User: The target is a DUF2007 domain-containing protein from Bacillota, or possibly one domain of it.

Target sequence: MNCPECDSNLYDVNHPCPKCGLDLSRSAWVVIATITPPEDAVLESLIQSFGIPVRLIHSVGSVLGLAIGPLGEVKIAVPEQYAARVRQLLAAEAEERS

Starting nanobody, numbered sequentially along the chain: QVQLQESGGGLVQPGGSLRLSCAASGSGLSLNFMGWYRQTPGNQRELVATIIGRRFTLYADSLKGRFTISRENAENTVYLQMNSLKPEDTAIYYCKYSEIYIDEGYPYYWGQGTQVTVSS

A model of the two together, with the target as the first chain:
């Protein structure tokens, strides 16, 4: 994936960017949406298409990949420095459907 | 606040086709999912197909190739084209609309359901 700050294509979210030194491995990850399967996978793919790292946080059994019975919600998280950009890009995507 | 109006269900012979439609009114400008789920007695609702925006779709694996979801962006209406229908497709089909509010709750709405019956 490309570095969100300098667009280096050698970037990996788990290591500092070799060009600009951005280190998202220590960033706070903020929840930007809470949804249910299977819609979580679709939203994850959409946000990843912007070049922004995404994590899914399952309520129960997420480590084992188990389906969650009464708590089926999944939180969609991004690094805090990109939360505003994600909101902007998702708003632009909504405008394309009108 | 979102209101869903479903149509297109009914009785059809095996091998036939139906087209379901669902129109959402009262929706905002936010990004949303629209999709179709189905339910048989004694079972939970299961995904048929869902779409976000204009082009990001997901289908249940067993239905891929027979069913097609599409969306009219200007009218906020979703369609499910069901071809080569089989008796096991008999179910109540529900439209689901889910708004994505950034940093807020996850409001979703169900239609009343429309019966699809496939029998000779």
């Amino acid at each position: 994936m490309n570095c969100p700050e300098c667009d280096s294509n050698l970037y990996d979210v788990n290591h500092p960017c070799p060009k600009c030194g951005l280190d998202l491995s220590r960033s706070a990850w903020v929840v930007i949406a809470t949804i249910t399967p299977p819609e979580d996978a679709v939203l994850e793919s959409l946000i990843q298409s912007f070049g922004i790292p995404v994590r899914l946080i399952h309520s129960v059994g997420s480590v084992l990949g188990l389906a969650i019975g009464p708590l089926g919600e999944v939180k969609i998280a991004v690094p805090e420095q990109y939360a505003a950009r994600v909101r902007q890009l998702l708003a632009a995507e909504a405008e394309e459907r009108s | 606040q979102v209101q869903l109006q479903e149509s297109g269900g009914g009785l059809v012979q095996p091998g036939g086709s139906l087209r379901l439609s669902c129109a959402a009114s009262g929706s905002g400008l936010s990004l949303n999912f629209m999709g179709w789920y189905r339910q048989t007695p004694g079972n939970q609702r299961e995904l048929v197909a869902t779409i976000i925006g204009r082009r990001f779709t997901l289908y249940a694996d067993s239905l891929k190739g027979r069913f097609t979801i599409s969306r009219e962006n200007a009218e906020n209406t979703v369609y499910l084209q069901m071809n080569s229908l089989k008796p096991e497709d008999t179910a109540i089909y529900y439209c689901k609309y889910s708004e994505i509010y950034i940093d807020e709750g996850y409001p979703y709405y169900w239609g009343q359901g429309t019966q699809v019956t496939v029998s000779s």

Model: Every structure and every effect on binding here is computed, a judgment drawn from how a structure prediction model rates the interface, with nothing measured.

User: What does swapping the binder's Ser98 to Arg, in CDR3, do?

Model: Predicted binding is essentially unchanged. The model cannot place either version reliably on the target, so there are no contacts to compare. The starting design stays.

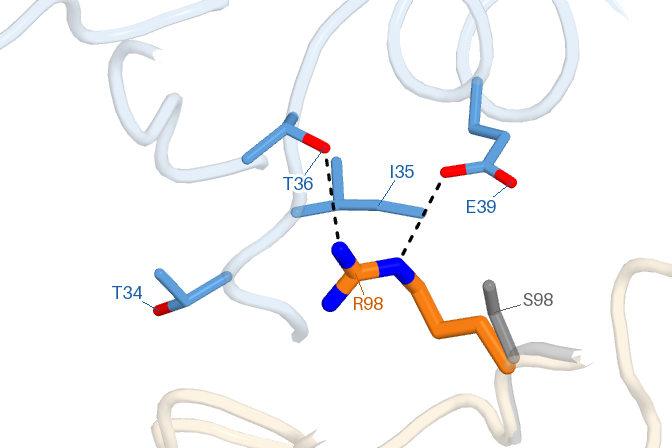
Binder Ser98 to Arg near target Thr34, Ile35, Thr36 and Glu39, with the old side chain gray, the new one orange and target residues blue. In every panel, a dashed line is a polar contact in that particular model; some don't hold up in repeat predictions, and the text doesn't count them.

User: And Ile52 to Leu, in CDR2?

Model: This mutant is predicted to bind far more tightly. A defined pose appears, with Leu52 against Val42 on a target helix. Both side chains are hydrophobic and equal in size, but leucine branches farther from the backbone, which may suit this surface. It becomes the best design so far.

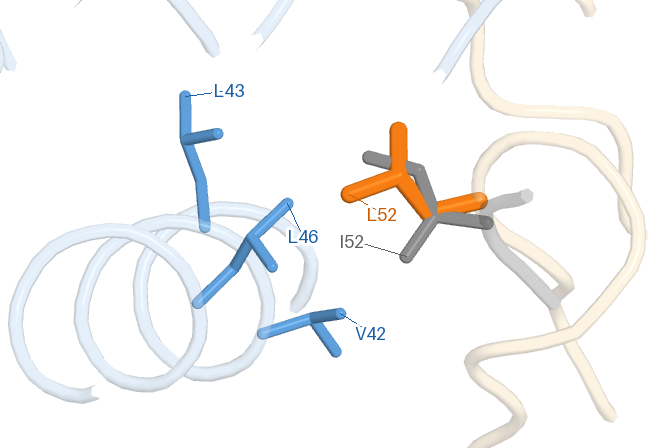
Binder Ile52 to Leu beside target Val42, Leu43 and Leu46.

User: What about Phe33 to Ile in CDR1, with Arg54 to Asn, Arg55 to Tyr and Leu58 to Met in CDR2?

Model: The calculation strongly disfavors them, and the pose becomes uncertain. Previously, Phe33 lay against target Glu39 and Val42, and Leu58 against Pro38 and Val42. Arg54 hydrogen-bonded to the target's Glu96 backbone, and Arg55 formed a salt bridge with its Glu93. With so much changed, no single swap can be blamed.

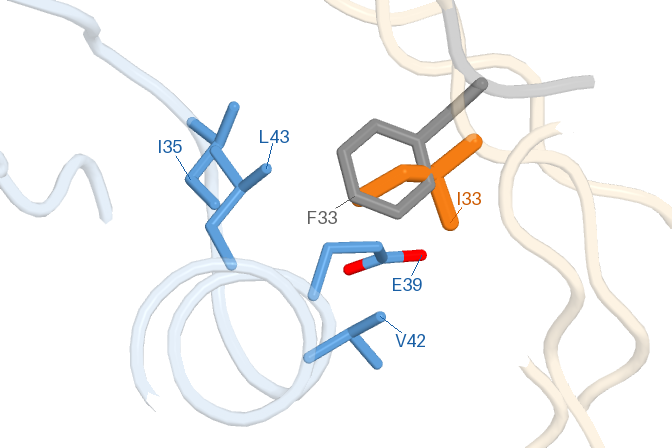
Binder Phe33 to Ile with target Ile35, Glu39, Val42 and Leu43.

User: What if Phe33 to Ile is made alone?

Model: It is predicted to diminish binding, though less severely. Ile33 keeps target Glu39 but loses Val42. The binder's Leu52 gains target Leu43 and Leu46, but its Leu58 leaves Val42 and its Lys96 loses a hydrogen bond to Thr36. A side chain branched near the backbone may fit poorly here.

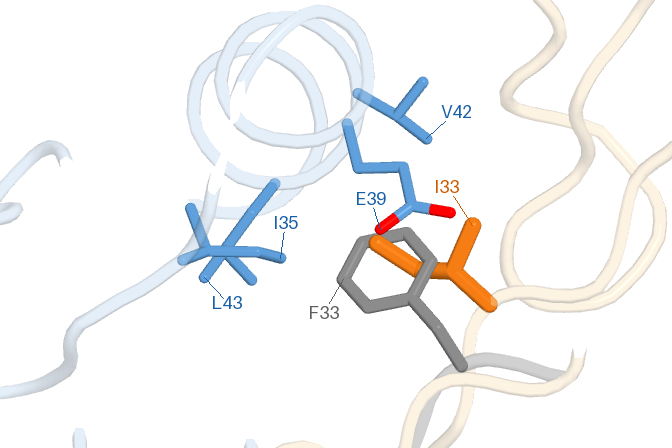
Binder Phe33 to Ile alone, among target Ile35, Glu39, Val42 and Leu43.

User: Next, Phe33 to Leu, Leu52 to Met, Arg54 to Ser and, in CDR3, Ile102 to Met?

Model: The mutant is inferior by the score. Leu33 retains the ring's partners, and Met52 extends from target Val42 to Leu43 and Leu46. However, Ser54 loses arginine's hold on target Glu96 and Arg97, while Met102 trades target Ile32 for Leu90. Those losses may outweigh the added hydrophobic contact.

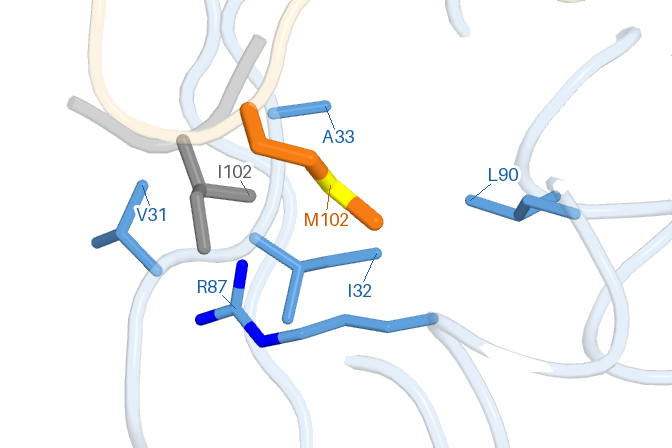
Binder Ile102 to Met near target Val31, Ile32, Ala33, Arg87 and Leu90.

User: How about Phe33 to Ile and Arg54 to Gln, plus Ile100 to Thr and Ile102 to Asn in CDR3?

Model: This one is far less likely to bind, by the model, and has no dependable pose. Ile100 had rested on target Leu43, and Ile102 on target Ile32 and Arg87. Making both polar plausibly adds to the cost of Ile33, as might losing Arg54's hydrogen bond.

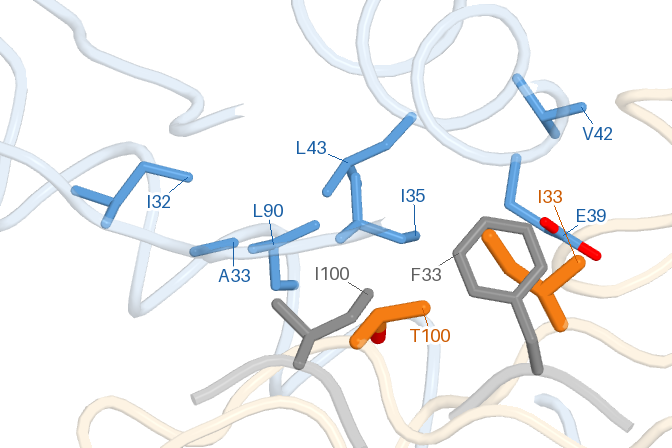
Binder Phe33 to Ile and Ile100 to Thr, with target Ile35, Glu39, Val42, Leu43 and Leu90.

User: And Phe33 to Ala, Leu52 to Ala, Ser98 to Leu and, in CDR2, Phe56 to Gly?

Model: Predicted binding is much weaker, again without a settled pose. Phe33 and Leu52 had covered target Val42, Phe56 had met Leu46 and Glu93, and the binder's Ser98 had hydrogen-bonded to Glu39. Shrinking the large side chains together probably leaves too little to cover the target's hydrophobic helix face.

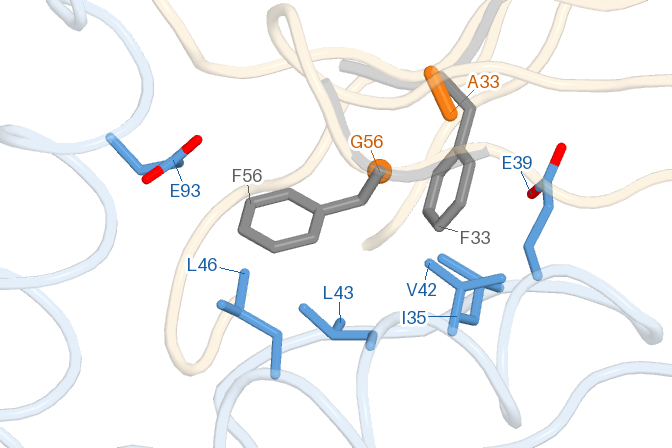
Binder Phe56 to Gly and Phe33 to Ala, overlaid on the earlier pose, with target Glu39, Val42, Leu46 and Glu93.

User: What happens with Arg55 to Gly and, in CDR3, Tyr106 to Asn?

Model: The pair is disfavored by the calculation. Glycine gives up the salt bridge to target Glu93. Asn106 still touches target Thr34 and picks up Ile35, but no longer reaches Glu73 as the longer tyrosine did. Either loss could matter.

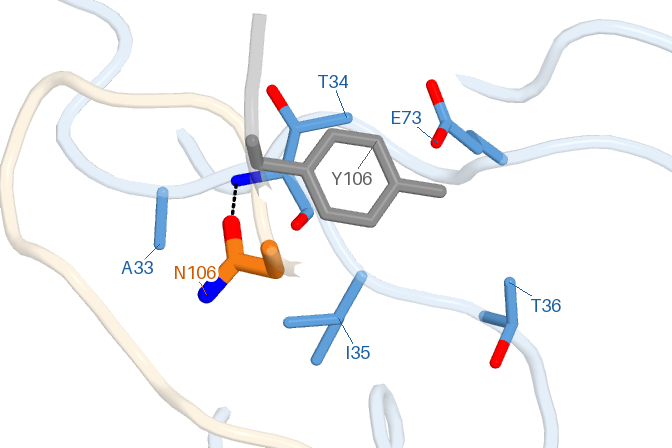
Binder Tyr106 to Asn near target Thr34, Ile35, Thr36 and Glu73.

User: Then Phe33 to Leu, with Ser98 to Ile, Tyr101 to Arg and Tyr108 to Ser in CDR3?

Model: These are predicted to diminish binding. Leu33 keeps target Glu39 and Val42, and Ile98 replaces a hydrogen bond to Glu39 with packing against it and Ile35. The tyrosines had only grazed the target, and their replacements make no lasting contact. Elsewhere, binder Tyr37 leaves target Pro38 and the Arg55 salt bridge breaks, so the cost may be indirect.

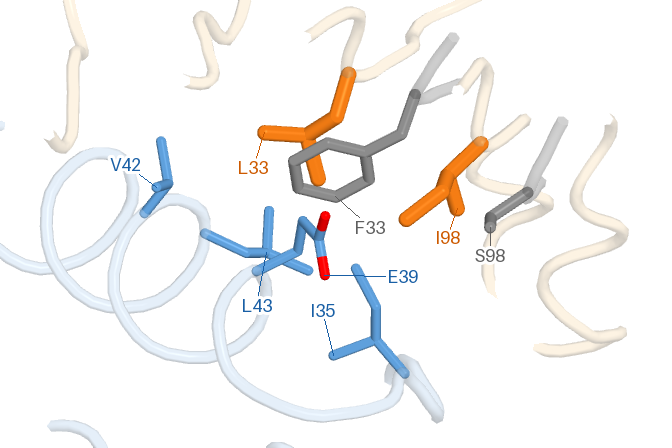
Binder Phe33 to Leu and Ser98 to Ile, with target Ile35, Glu39, Val42 and Leu43.

User: What about Arg55 to Asn, Leu58 to Phe, Ser98 to His and Tyr106 to His?

Model: By the model, this mutant is less likely to bind. Asn55 exchanges the salt bridge for a backbone hydrogen bond with target Ala94, and His98 bonds to the target's Thr34 backbone instead of Glu39. Phe58 loses target Pro38, His106 disengages, and Leu52 comes off Val42. The new bonds apparently do not repay these losses.

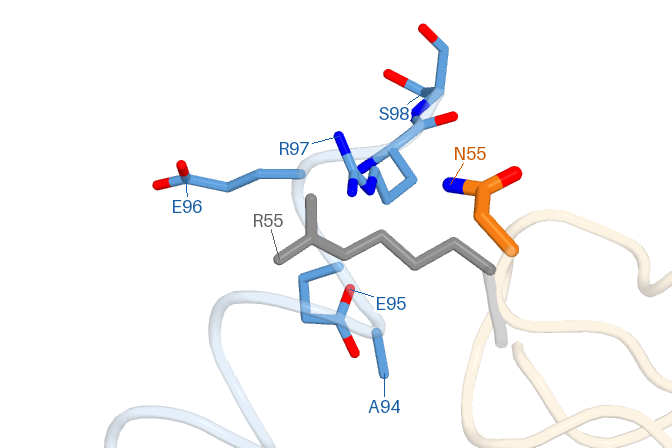
Binder Arg55 to Asn, with the old binder overlaid on the new pose, beside target Ala94, Glu96 and Arg97.

User: And Ser30 to Tyr in CDR1, Gly53 to Ser and Phe56 to His in CDR2, and Pro107 to Asn in CDR3?

Model: Together they are predicted to boost binding. The pose shifts, and His56 keeps contact with target Leu46 while adding a hydrogen bond to Ser45, which phenylalanine's ring cannot make. Tyr30 and Ser53 only brush the target, and Asn107 stays clear. Binder Asn32 gains hydrogen bonds to target Arg97, while the Arg55 salt bridge disappears, so that bridge seems dispensable. No swap can be credited alone, and all four enter the best design so far.

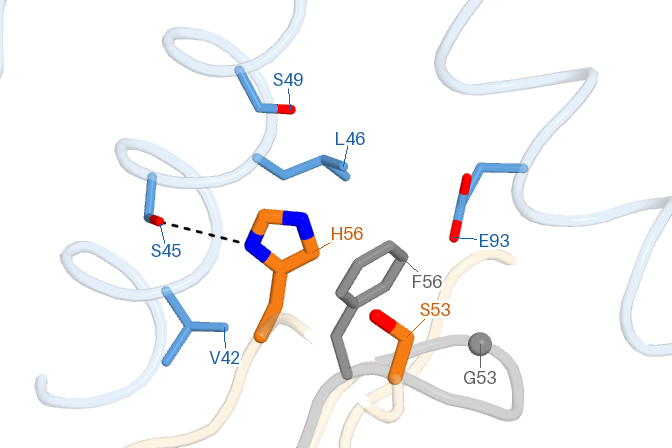
Binder Phe56 to His and Gly53 to Ser, with target Ser45, Leu46 and Glu93.

User: From there, what do Phe33 to Val and, in CDR3, Asp103 to Ser do?

Model: The mutant is predicted to bind more weakly. Val33 loses target Leu43, which the ring now reached. Asp103 had formed a salt bridge with target Arg87 and a backbone hydrogen bond with the Ile32 strand, and neutral serine keeps neither. That is a plausible cause, though valine also branches near the backbone, like isoleucine.

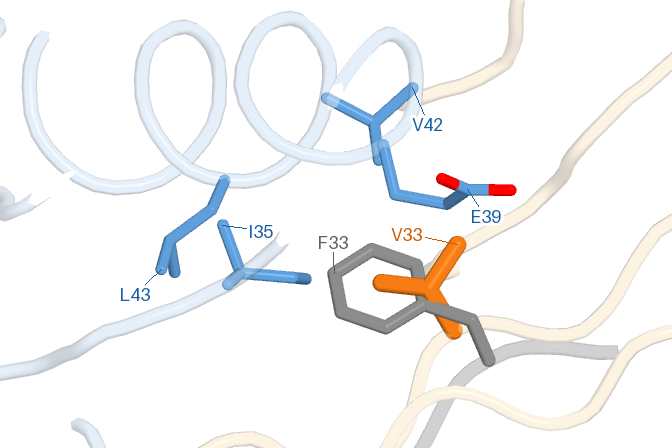
Binder Phe33 to Val with target Ile35, Glu39, Val42 and Leu43.

User: What about Asp103 to Tyr with nearby Gly105 to Thr?

Model: The result is far inferior by the score. Tyr103 loses the links to target Arg87 and Ile32 and merely skims Thr34, while Thr105 loses glycine's faint contact. Binder Leu52 also leaves target Val42 and Leu46. Despite new hydrogen bonds elsewhere, losing the charge and adding bulk to this loop may unsettle the wider interface.

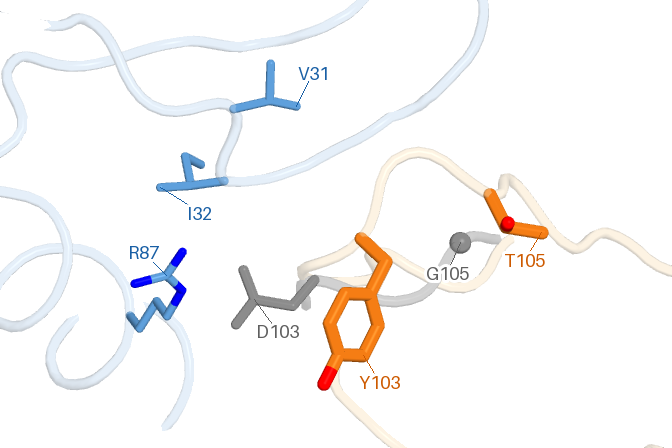
Binder Asp103 to Tyr and Gly105 to Thr, near target Val31, Ile32 and Arg87.

User: And Leu31 to Phe in CDR1, with Phe33 to Tyr, Ser98 to Trp and Asp103 to Leu?

Model: The calculation heavily disfavors this mutant and finds no trustworthy pose. Leu31 had nestled against target Leu90, Glu93 and Ala94. Larger rings there and at binder positions 33 and 98 may crowd the interface, and Leu103 cannot pair with the charge of target Arg87.

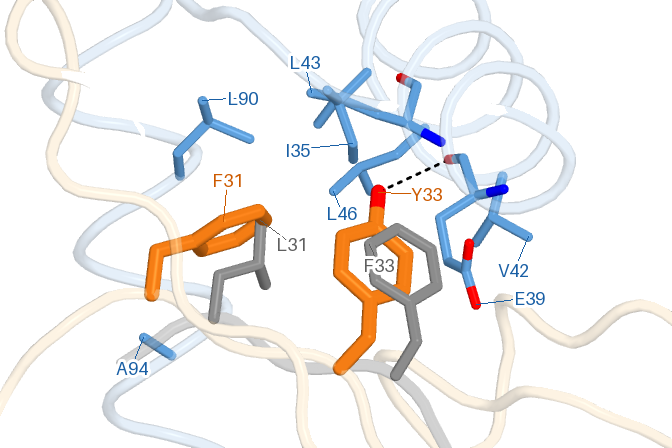
Binder Phe33 to Tyr and Leu31 to Phe, with target Glu39, Val42, Leu46, Leu90 and Ala94.

User: How do Leu29 to Val and Leu31 to Ile in CDR1, Thr50 to Tyr in CDR2, and Tyr106 to Trp fare?

Model: They are predicted to diminish binding sharply. Val29 loosens contact with the target's terminal Ser98, and Ile31 loses target Glu93. Trp106 keeps tyrosine's packing partners but loses its hydrogen bond to target Glu73, while Tyr50 gains one to Glu39. These modest changes do not readily explain so large a drop.

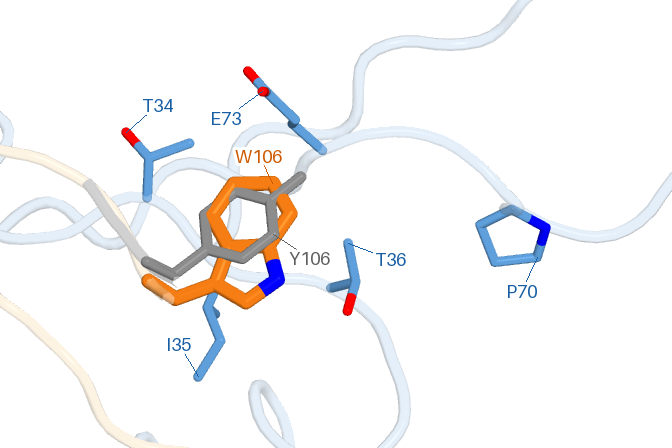
Binder Tyr106 to Trp with target Thr34, Ile35, Thr36, Pro70 and Glu73.

User: What about Phe33 to Ala with Ser98 to Leu?

Model: This mutant is more likely to bind, by the model. Ala33 touches only target Glu39, while Leu98 gives up serine's hydrogen bond and settles against Ile35 and Glu39, perhaps filling space the ring vacated. Binder Leu31 gains target Leu46, Leu52 gains Leu43, and Ser53 hydrogen-bonds to Glu93, though Asn32 releases Arg97. The same pair fared badly alongside Ala52 and Gly56, so its surroundings seem to matter. Both swaps join the best design so far.

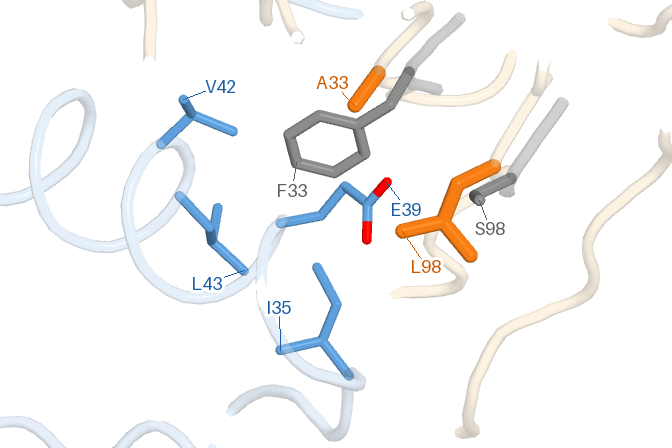
Binder Phe33 to Ala and Ser98 to Leu, with target Ile35, Glu39, Val42 and Leu43.

User: And Lys96 to Arg with Ile100 to Met, both in CDR3?

Model: The pair is predicted to bind more weakly. Arg96 preserves the salt bridge to target Glu39 and adds a hydrogen bond to Thr36, and Met100 retains target Ile35 and Leu43. However, binder Tyr37 loses its hydrogen bond to Glu39, and Leu58 leaves Pro38. Even conservative swaps may displace their neighbors.

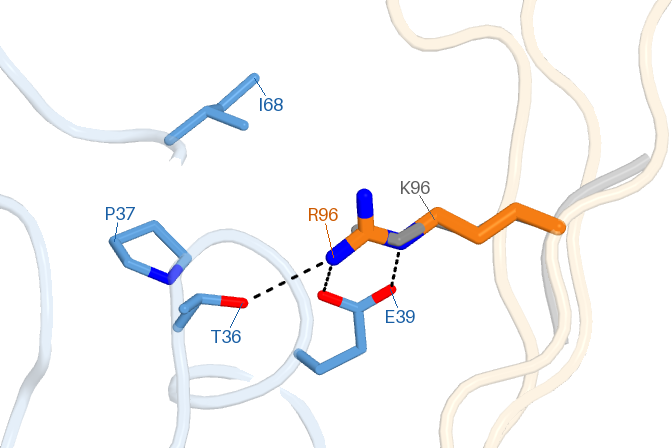
Binder Lys96 to Arg near target Thr36, Pro37, Glu39 and Ile68.

User: Which design is best overall, and what does this target want?

Model: The best carries Tyr30, Ala33, Leu52, Ser53, His56, Leu98 and Asn107. It is predicted to bind far more tightly than the start, with moderate confidence in its interface.

Final sequence: QVQLQESGGGLVQPGGSLRLSCAASGSGLYLNAMGWYRQTPGNQRELVATILSRRHTLYADSLKGRFTISRENAENTVYLQMNSLKPEDTAIYYCKYLEIYIDEGYNYYWGQGTQVTVSS

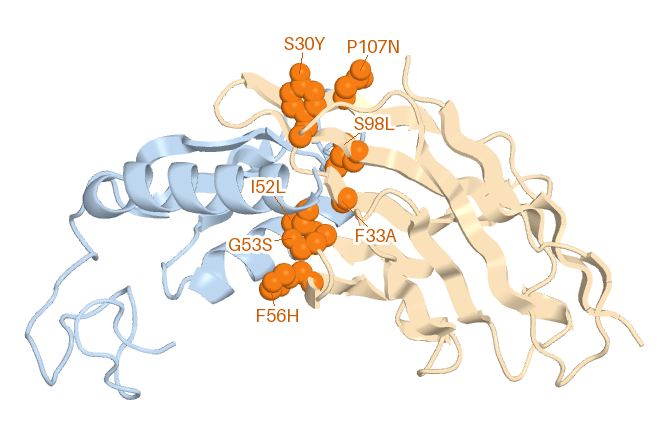
The final complex, with the target pale blue, the binder pale orange and side chains that differ from the start as orange spheres.

The predictions favor aliphatic side chains over the target's hydrophobic patch. Leu52, the only individually demonstrated gain, covers target Val42, Leu43 and Leu46. Binder Leu31 and Ile102 meet target Leu90, binder Leu98 and Ile100 meet Ile35, and binder Tyr37, Leu47 and Leu58 surround Pro38.

Around this patch, they favor matched polar partners: binder Lys96 and Tyr37 for target Glu39, Asp103 for Arg87 and the Ile32 backbone, Tyr106 for Glu73, His56 for Ser45, and Ser53 for Glu93. At binder position 33, alanine is favored when paired with Leu98.

They disfavor isoleucine at binder position 33 and, on evidence from combined swaps, replacing Asp103 or Tyr106, making Ile100 and Ile102 polar, shrinking positions 52 and 56 together, or adding several bulky rings at once.